The target is an AsnC family transcriptional regulator from Pseudomonadota.

Target sequence: METLDRFDLAILNELQNDGRLSNAELATRVGLSAAPCWRRVKALEESGFITGYRAEINRQKMGLGVLAFVRLDANRNSGDVLHALEEAIRQIPEVISCHYISGTGTFELQVVSRDLHTFSQFAREVLINLPNVKDLHTSFSLGEVKASSALPLGHLQPQPTTATPPRSRP

Starting nanobody, numbered sequentially along the chain: EVQLVESGGGLVQPGGSLTLSCAASGSISSYDIMAWYRQAPGKKRELVAGIFRKGFTFYADSVKGRFTISRDNAKNSVYLQMNSLRAEDTAVYYCAVLKPFEYSEKHWGQGTLVTVSS

Predicted structure:
């Protein structure tokens, strides 16, 4: 496993808070010259530490005022049937996340919809009729208390050393 | 504009079979589900079966095991194979297309009558 150094971690922290930083601004913030910074960003992208860049879109301004947390109860009788259900869920654009969960239930979905009537039609006609689905348990978000945030990376910080800082390069 | 034309309805004996067809004209690339609904006399229109653009299907409990939905994306067509028909399957069958996030706002065809009687 490739080891991230302190500059790699600093780059990850800066980019996950503001993905629109120019390479020059990023380099300055992390204490590198532009060329080494650019190479490190590309390496992080190519190795899969950075999986992508996305805008965060205001759901309510887009008219998707309902957020539902839907637990699907499905039978775990056959891996083939469970796999087919997973593929169907991946194809449903209203489902913005889905986790296979431990304990009671099978999948935890986050579903967005324009309004409660539209959600009701979707759940009653599509979700409950998916193969192997026994039941749905729905909770609606009444308010966002904490938005998704940057990953805490402090457990990856190198131990303090007397190592010479990297030199800036032209 | 999307237009939907159903065909294949008719009179059939109990235990018999029919195949319904629906052809969509116009651009349907924004619709992810093609579906069949039915409305028996005095009853509300109800889902029978649906199929996603990528082929995943879902069925009402009352028809599972007897009906099979399929689609031909090259022809923008959806089909309903109805086997082991019963008197309670008598209804006007409607083709519909559903757009993501707008499942409460379906686009309908004119309907085709299926009568199951001895």
């Amino acid at each position: 496993m490739e080891t991230l150094d302190r500059f790699d971690l600093a780059i990850l922290n800066e980019l996950q808070n503001d993905g629109r930083l120019s390479n020059a601004e990023l380099a300055t913030r992390v204490g590198l010259s532009a060329a080494p910074c650019w190479r490190r960003v590309k390496a992080l992208e190519e190795s899969g530490f950075i999986t992508g860049y996305r805008a965060e879109i205001n759901r309510q301004k887009m008219g998707l005022g309902v957020l539902a947390f839907v637990r699907l109860d499905a039978n775990r009788n056959s891996g083939d049937v469970l796999h087919a259900l997973e593929e169907a869920i991946r194809q449903i654009p209203e489902v913005i996340s889905c986790h296979y969960i431990s304990g009671t239930g099978t999948f935890e979905l986050q579903v967005v919809s324009r309004d409660l009537h539209t959600f009701s039609q979707f759940a009653r006609e599509v979700l409950i009729n998916l193969p192997n689905v026994k039941d749905l348990h729905t909770s609606f978000s009444l308010g966002e208390v904490k938005a998704s945030s940057a990953l805490p990376l402090g457990h990856l910080q190198p131990q303090p050393t007397t190592a010479t800082p990297p030199r800036s390069r032209p | 504009e999307v237009q939907l034309v159903e065909s294949g309805g008719g009179l059939v004996q109990p235990g018999g079979s029919l195949t319904l067809s629906c052809a969509a004209s116009g651009s349907i690339s924004s619709y992810d589900i093609m579906a069949w609904y039915r409305q028996a006399p005095g009853k509300k229109r109800e889902l029978v079966a649906g199929i996603f653009r990528k082929g995943f299907t879902f069925y009402a409990d009352s028809v599972k095991g007897r009906f099979t939905i399929s689609r031909d994306n090259a022809k923008n067509s959806v089909y309903l194979q109805m086997n082991s028909l019963r008197a309670e399957d008598t209804a006007v069958y409607y083709c519909a297309v559903l757009k993501p996030f707008e499942y409460s706002e379906k686009h309908w065809g004119q309907g085709t009558l299926v009568t199951v009687s001895s």

Every structure and every effect on binding described here comes from computation, not from an experiment.

The binder's Phe101, in CDR3, rests against the target's Leu64, Pro93 and Glu94, and makes backbone hydrogen bonds to Glu94 and Arg114. In which direction does Phe101Thr push predicted binding? Steeply downward from the starting design, which remains our reference. The mutant cannot be placed reliably on the target. Threonine is probably too small to cover the loop surface that the ring did.

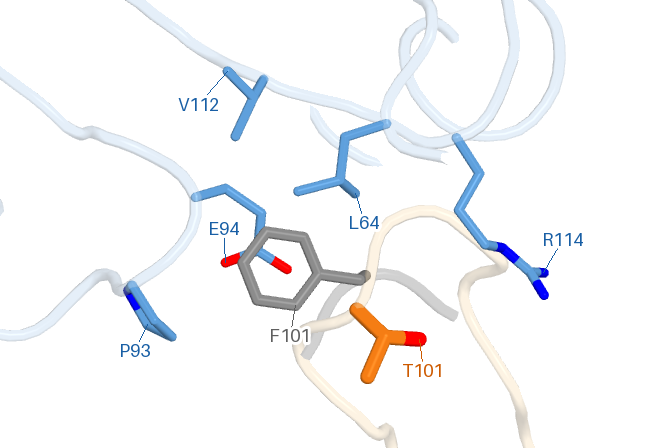
Phe101Thr laid onto the reference pose near target Leu64, Pro93, Glu94 and Arg114, with the old side chain gray, the new one orange and target residues blue. In every panel, a dashed line is a polar contact in that particular model; the text counts only contacts that most of the models share.

Further along CDR3, Lys106 forms a salt bridge with the target's Glu125 and a hydrogen bond with Gln121. Does Lys106Tyr make for a weaker predicted binder? Yes, a far weaker one, with no trustworthy pose. Tyrosine has no positive charge to offer the glutamate, and its rigid ring may fit poorly against that helix.

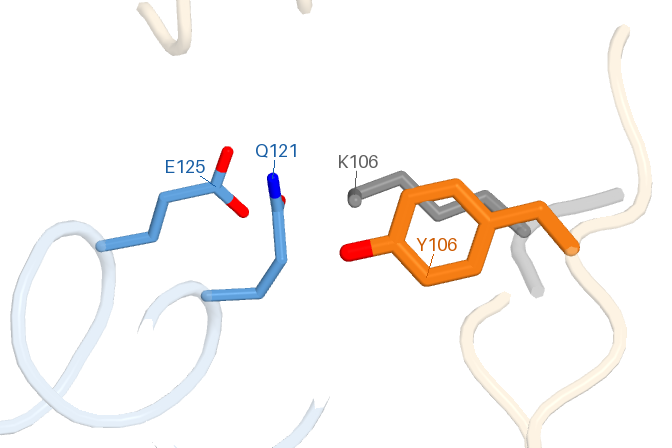
Lys106Tyr overlaid on the reference pose, beside target Gln121 and Glu125.

The binder's Ile33 grazes target Val126, its Phe52 leans on Ile92, and its Glu102 and Glu105 both meet Arg114, the latter through a salt bridge. Do Ile33Val, Phe52Tyr, Glu102Lys and Glu105Ala together undermine what the reference does well? Yes, predicted binding falls sharply, and the binder's position becomes uncertain. A lysine at 102 might be repelled by the target's arginine, but no single edit can be blamed.

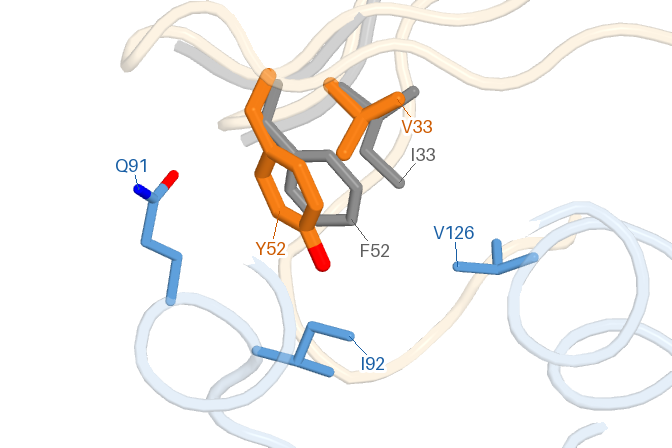
Phe52Tyr and Ile33Val laid onto the reference pose, with target Gln91, Ile92 and Val126.

In CDR3, Glu102 lies against the target's Arg114, while Ser104 touches His117 and hydrogen-bonds to Thr118. Does pairing Glu102Gln with Ser104Gln favor binding or disfavor it? The prediction disfavors it. Both glutamines keep the old contacts, and the binder's Phe101 now presses on Arg114, but its Lys106 loses the hydrogen bond to Gln121. That loss, or the removal of a negative charge beside the arginine, could account for the decline.

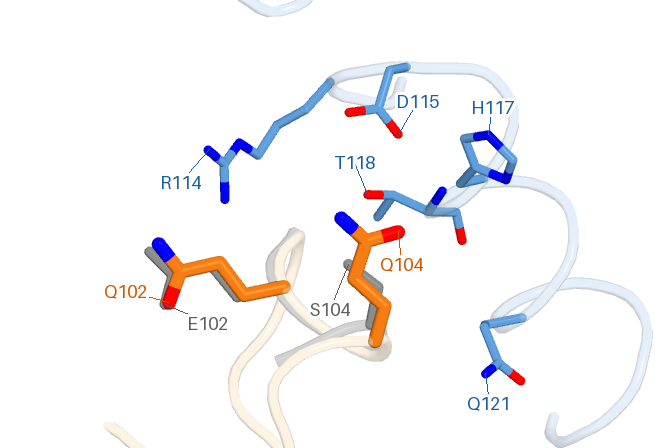
Ser104Gln and Glu102Gln, with target Arg114, His117, Thr118 and Gln121.

Pro100, also in CDR3, sits against the target's Pro93. Which way does Pro100Arg move predicted binding? A long way down, leaving no dependable pose to inspect. A long, charged side chain may be a poor partner for the small nonpolar surface of a proline.

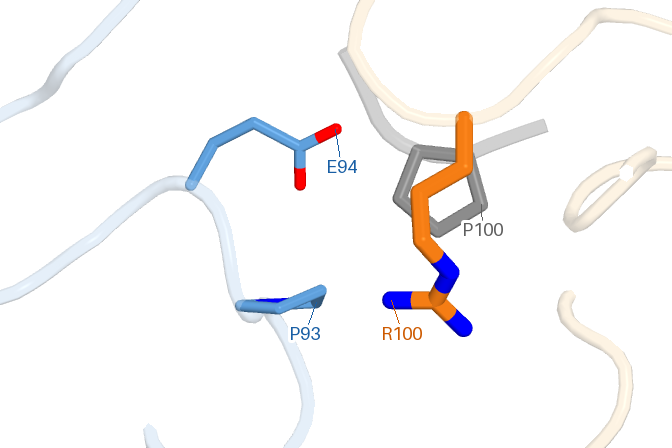
Pro100Arg beside target Pro93 and Glu94.

The ring of Phe58, in CDR2, lies across Glu125, Val126 and Asn129 on a target helix. Is a mutant combining Phe58Glu with Pro100Leu, at the contact with target Pro93, expected to bind more weakly? Yes, much more weakly, and no convincing complex emerges. Replacing the ring with a negative charge next to Glu125 is a plausible cause, although the leucine's share is unknown.

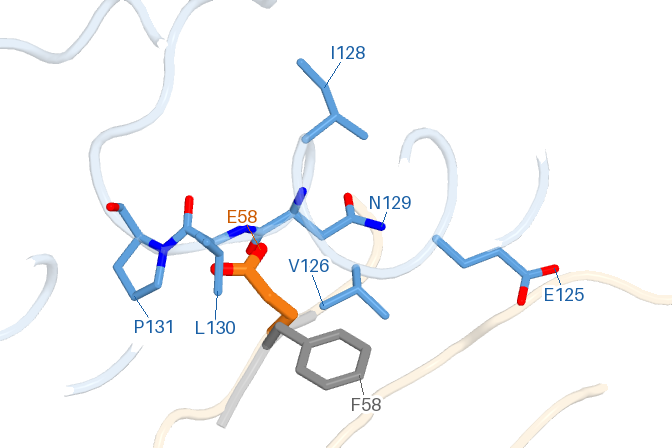
Phe58Glu overlaid on the reference pose, near target Glu125, Val126 and Asn129.

Another CDR2 ring, Phe56, touches the target's Ala88, Leu130 and Pro131. Does Phe56Ala undermine the reference's predicted binding? No, it builds on it, and this mutant becomes the reference. Alanine keeps only the contact with Ala88, but other binder residues move in: Tyr31 meets Pro93, Phe52 meets Gln91, and Lys54 gains a backbone hydrogen bond to Gln91. The binder's Phe101 lets go of Pro93. The bulky ring at 56 may have been keeping its neighbors from settling onto the target.

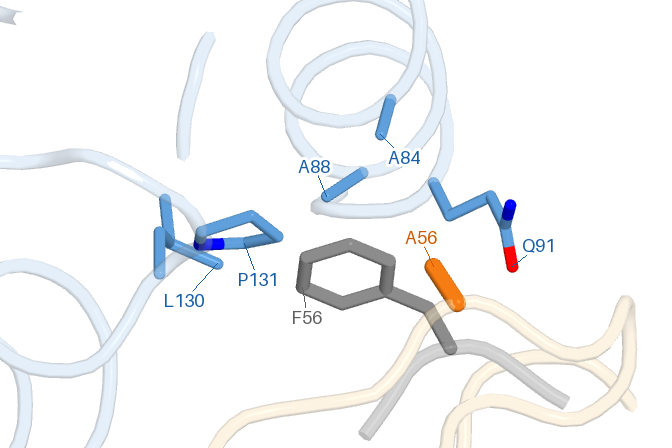
Phe56Ala, with target Ala88, Gln91, Leu130 and Pro131.

The binder's Phe52 now contacts target Gln91 and Ile92, and its Pro100 still meets Pro93. Do Phe52His and Pro100Tyr favor or disfavor predicted binding? They strongly disfavor it, and the mutant finds no reliable placement. Histidine may be too polar for Ile92, or tyrosine too bulky beside Pro93; this mutant cannot separate the two.

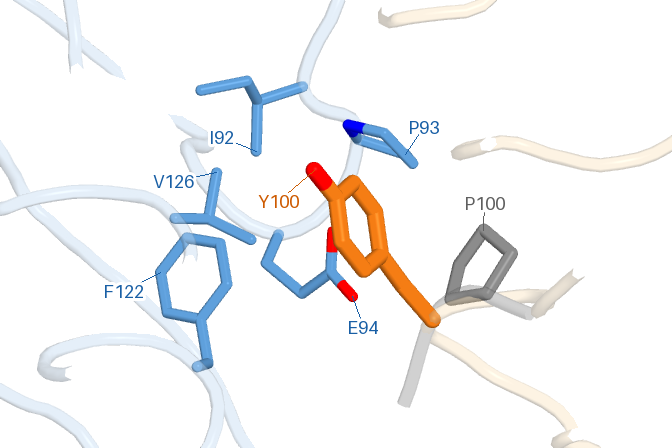
Pro100Tyr laid onto the reference pose, near target Ile92, Pro93 and Glu94.

Tyr31, in CDR1, touches the target's Pro93, while Tyr103, in CDR3, hydrogen-bonds to Glu94 and nestles against Phe122 and Val126. In which direction do Tyr31Pro and Tyr103Trp push computed binding? Upward, and both edits carry forward.

Pro31 has no lasting contact with the target. Trp103 spreads along the target helix over Gln121, Phe122, Glu125 and Val126, with hydrogen bonding to Glu125 and the backbone of Gln121. In CDR2, Phe52 reaches target Val126, and backbone bonding to Gln91 passes from Lys54 to Gly55 and Ala56. The broader ring with its NH donor is an appealing explanation, though it was not tested alone.

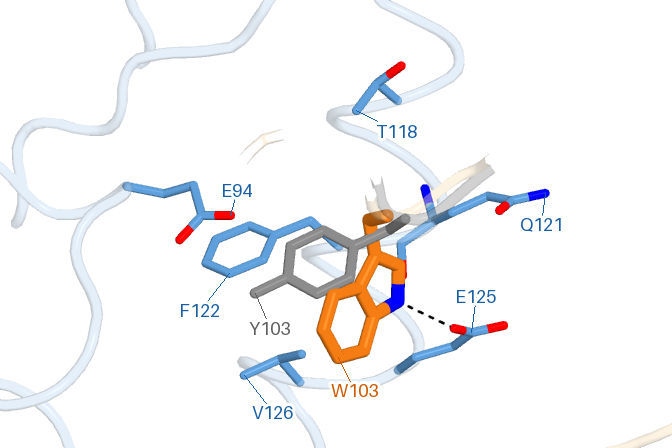
Tyr103Trp among target Glu94, Gln121, Phe122, Glu125 and Val126.

The binder's Gly55 now has that backbone bond to target Gln91, and its Phe58 covers Glu125, Val126, Asn129 and Leu130. Would Gly55Glu with Phe58Leu give a weaker binder? Yes, a weaker one is predicted. Glu55 only brushes Gln91, and Leu58 retains just Val126 and Asn129. The binder's Ala56 also loses hold of Gln91, although Lys54 regains its bond there. Leucine's smaller footprint may matter, as may the loss of glycine's flexibility in the loop.

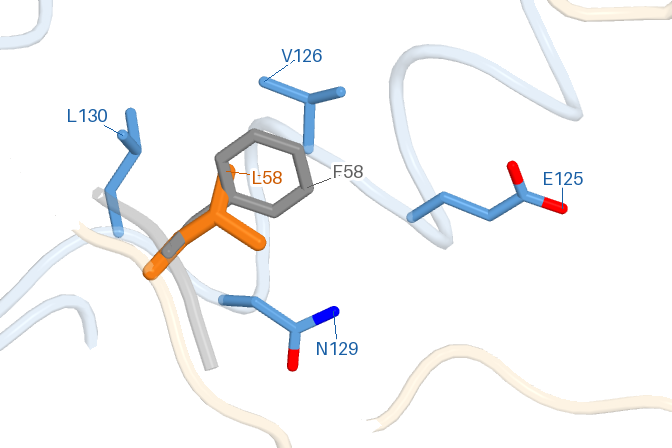
Phe58Leu against target Glu125, Val126, Asn129 and Leu130.

The binder's Phe52 touches target Ile92 and Val126. In CDR3, Leu98 has no steady partner, Pro100 meets target Pro93, and Glu105 pairs with Arg114. Do Phe52Tyr, Leu98Ala, Pro100Met and Glu105Lys undermine the reference? No, they improve its predicted binding, and all four join the new reference.

Tyr52 keeps the old ring's contacts, adds Pro93 and Glu94, and hydrogen-bonds to the latter. Met100 stays on Pro93, while Ala98 and Lys105 make no consistent contact. The binder's Lys106 also picks up a hydrogen bond to Gln121. The tyrosine hydroxyl looks useful, but the same edit appeared in an earlier mutant that fared badly, so credit belongs to the combination. The salt bridge from position 105 is evidently dispensable in this setting.

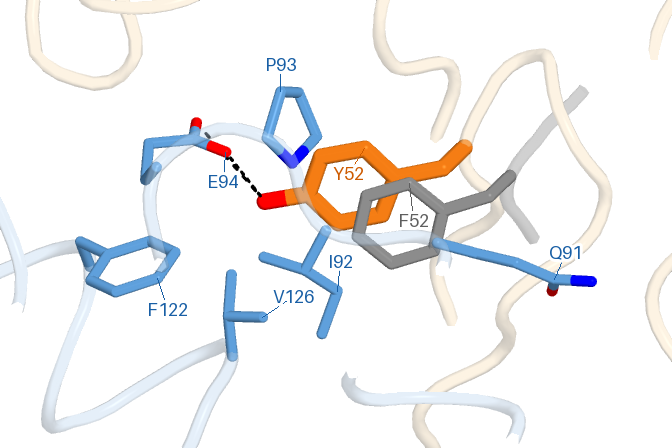
Phe52Tyr, with target Ile92, Pro93, Glu94 and Val126.

The binder's Ala56 sits against target Ala88 and Gln91, with a backbone bond to the latter, and its Ser104 fits against His117 and Thr118. Are Ala56Asn and Ser104His favorable or unfavorable for predicted binding? Very unfavorable. Asn56 bonds to the backbone of Gln91 but leaves Ala88, and His104 keeps a hydrogen bond to Thr118 without the close packing. The binder's Tyr52 also slips off Ile92 and Val126. Larger side chains at these sites may shift the binder enough to loosen contacts elsewhere.

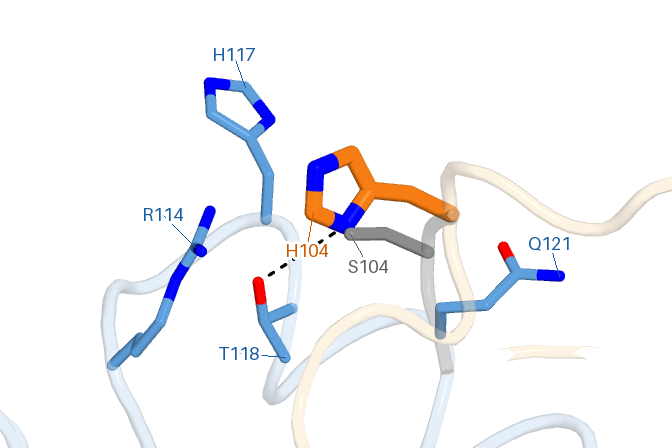
Ser104His beside target Arg114, His117, Thr118 and Gln121.

In the reference, Phe58 still spans the target's Glu125, Val126 and Asn129. Where does Phe58Asn send predicted binding? Sharply downward. Asn58 hydrogen-bonds to the backbone of Glu125 and touches Asn129, but no longer covers Val126. As the only edit, it gives good reason to think that this helix wants a broad nonpolar face, for which a hydrogen bond is poor compensation.

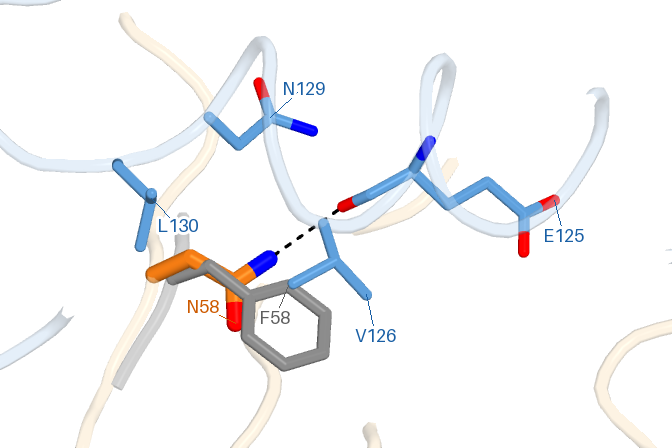
Phe58Asn, with target Glu125, Val126, Asn129 and Leu130.

The binder's Phe101 now lies among target Leu64, Glu94, Val112 and Arg114, while its Ala56 remains on Ala88 and Gln91. Do Ala56Gln and Phe101Gln weaken the modelled binding? Yes, greatly, and the pose becomes unreliable. The result echoes Phe101Thr, suggesting that a polar side chain cannot stand in for this ring, though added bulk at 56 may contribute.

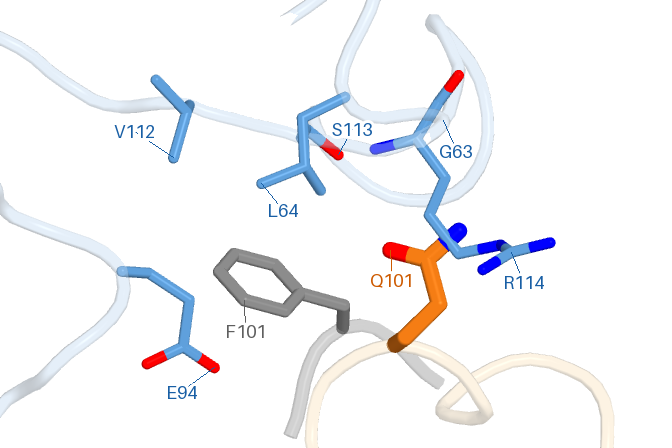
Phe101Gln overlaid on the reference pose, among target Leu64, Glu94, Val112 and Arg114.

The binder's Ile33 skims target Glu94, and its Tyr59 shares a backbone-to-backbone hydrogen bond with Asn129. Its Phe101 occupies the patch around Leu64, and its Ser104 meets His117 and Thr118. Do Ile33Tyr, Tyr59Lys, Phe101Lys and Ser104Trp erode what the reference achieves? Yes, severely in the prediction, which offers no credible pose. Lysine near the target's Arg114 and tryptophan in a serine's space are both suspects, but neither is isolated.

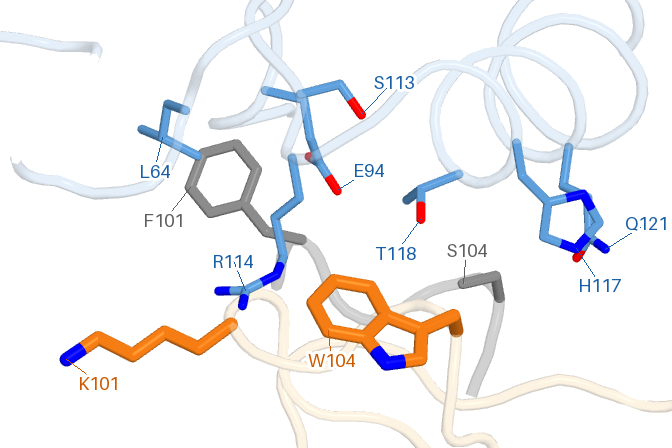
Ser104Trp and Phe101Lys laid onto the reference pose, with target Leu64, Glu94, Arg114, His117 and Thr118.

In CDR2, Gly55 just reaches target Gln91, Ala56 contacts Ala88 and Gln91, and Tyr59 bonds to Asn129. In CDR3, Glu102 now forms a salt bridge with target Arg114. Do Gly55Gln, Ala56Thr, Tyr59Asn and Glu102Gln favor binding or disfavor it? They are computed to disfavor it heavily.

Asn59 preserves the backbone bond, but Gln55 has no stable partner, Thr56 trades Gln91 for Ile92, and Gln102 only grazes Arg114 and Thr118. The binder's Tyr52 loses Ile92 and Val126, and its Lys54 loses Gln91. A displaced CDR2 and the missing salt bridge could both be responsible.

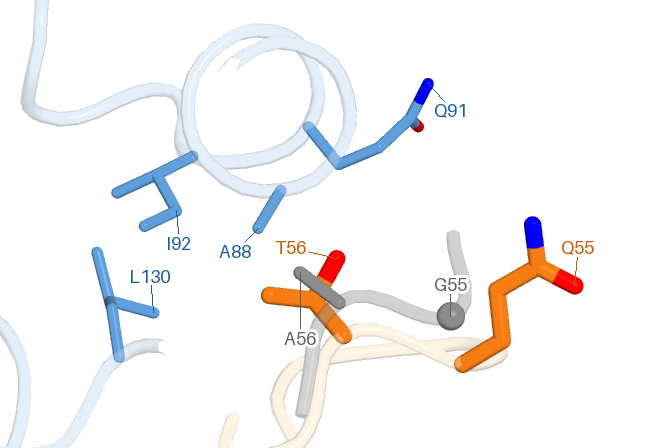
Ala56Thr and Gly55Gln near target Ala88, Gln91, Ile92 and Leu130.

Thr57, in CDR2, makes only glancing contact with the target's Leu130 and Pro131. In which direction does Thr57Val push predicted binding? Nowhere much, so the reference keeps its threonine. Valine has a similar shape and brushes the same residues, which suggests that the hydroxyl does little at the interface.

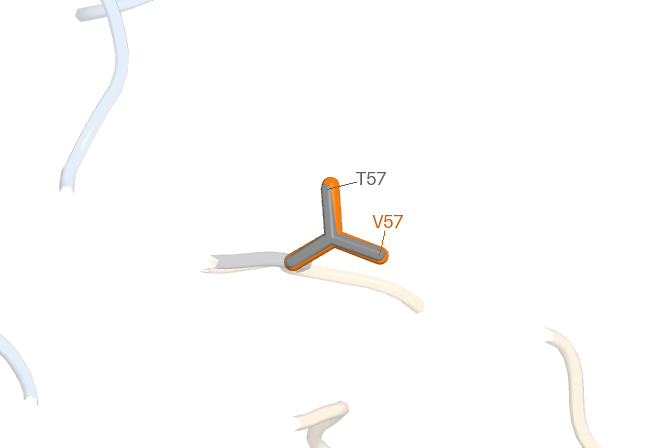
Thr57Val, with no target residue close enough to be drawn.

The best design of the series carries Tyr31Pro, Phe52Tyr, Phe56Ala, Leu98Ala, Pro100Met, Tyr103Trp and Glu105Lys. Its interface is modelled with confidence, and it is predicted to bind far better than the start.

Its sequence: EVQLVESGGGLVQPGGSLTLSCAASGSISSPDIMAWYRQAPGKKRELVAGIYRKGATFYADSVKGRFTISRDNAKNSVYLQMNSLRAEDTAVYYCAVAKMFEWSKKHWGQGTLVTVSS

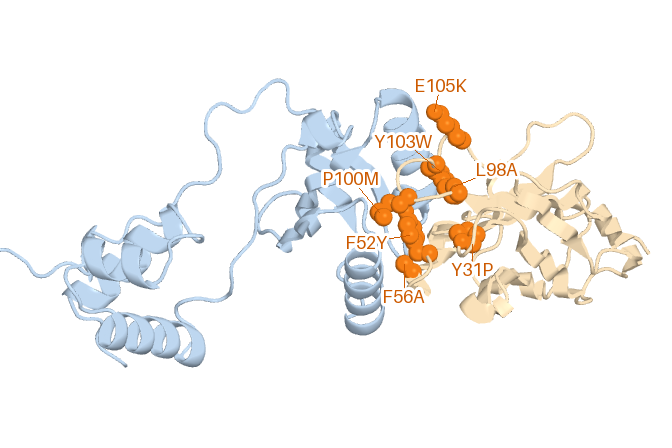
The whole final complex, with the target pale blue, the binder pale orange and the side chains that differ from the start as orange spheres.

So what does this target want from a binder? The predictions most clearly favor aromatic rings at binder positions 58 and 101, and lysine at 106, since single edits at each were very costly. Phe58 covers the target helix around Val126, Phe101 fills the patch by Leu64 and Val112, and Lys106 pairs with Glu125. That glutamate also meets the binder's framework residues Tyr37 and Leu47, which were not varied.

Combined edits give more tentative support to binder Trp103 along the same helix, Tyr52 bonding to target Glu94, and an acid at 102 facing Arg114. Elsewhere the predictions favor small side chains: alanine beats phenylalanine at 56, and every mutant that enlarged Gly55 or Ser104 did worse, though always alongside other edits. Position 100 accommodates proline or methionine against target Pro93, and position 57 accepts threonine or valine.

The predictions argue against making the rings at 58 and 101 polar, putting arginine at 100, giving up the charges at 102 and 106, or crowding CDR2 where its backbone approaches the target's Gln91.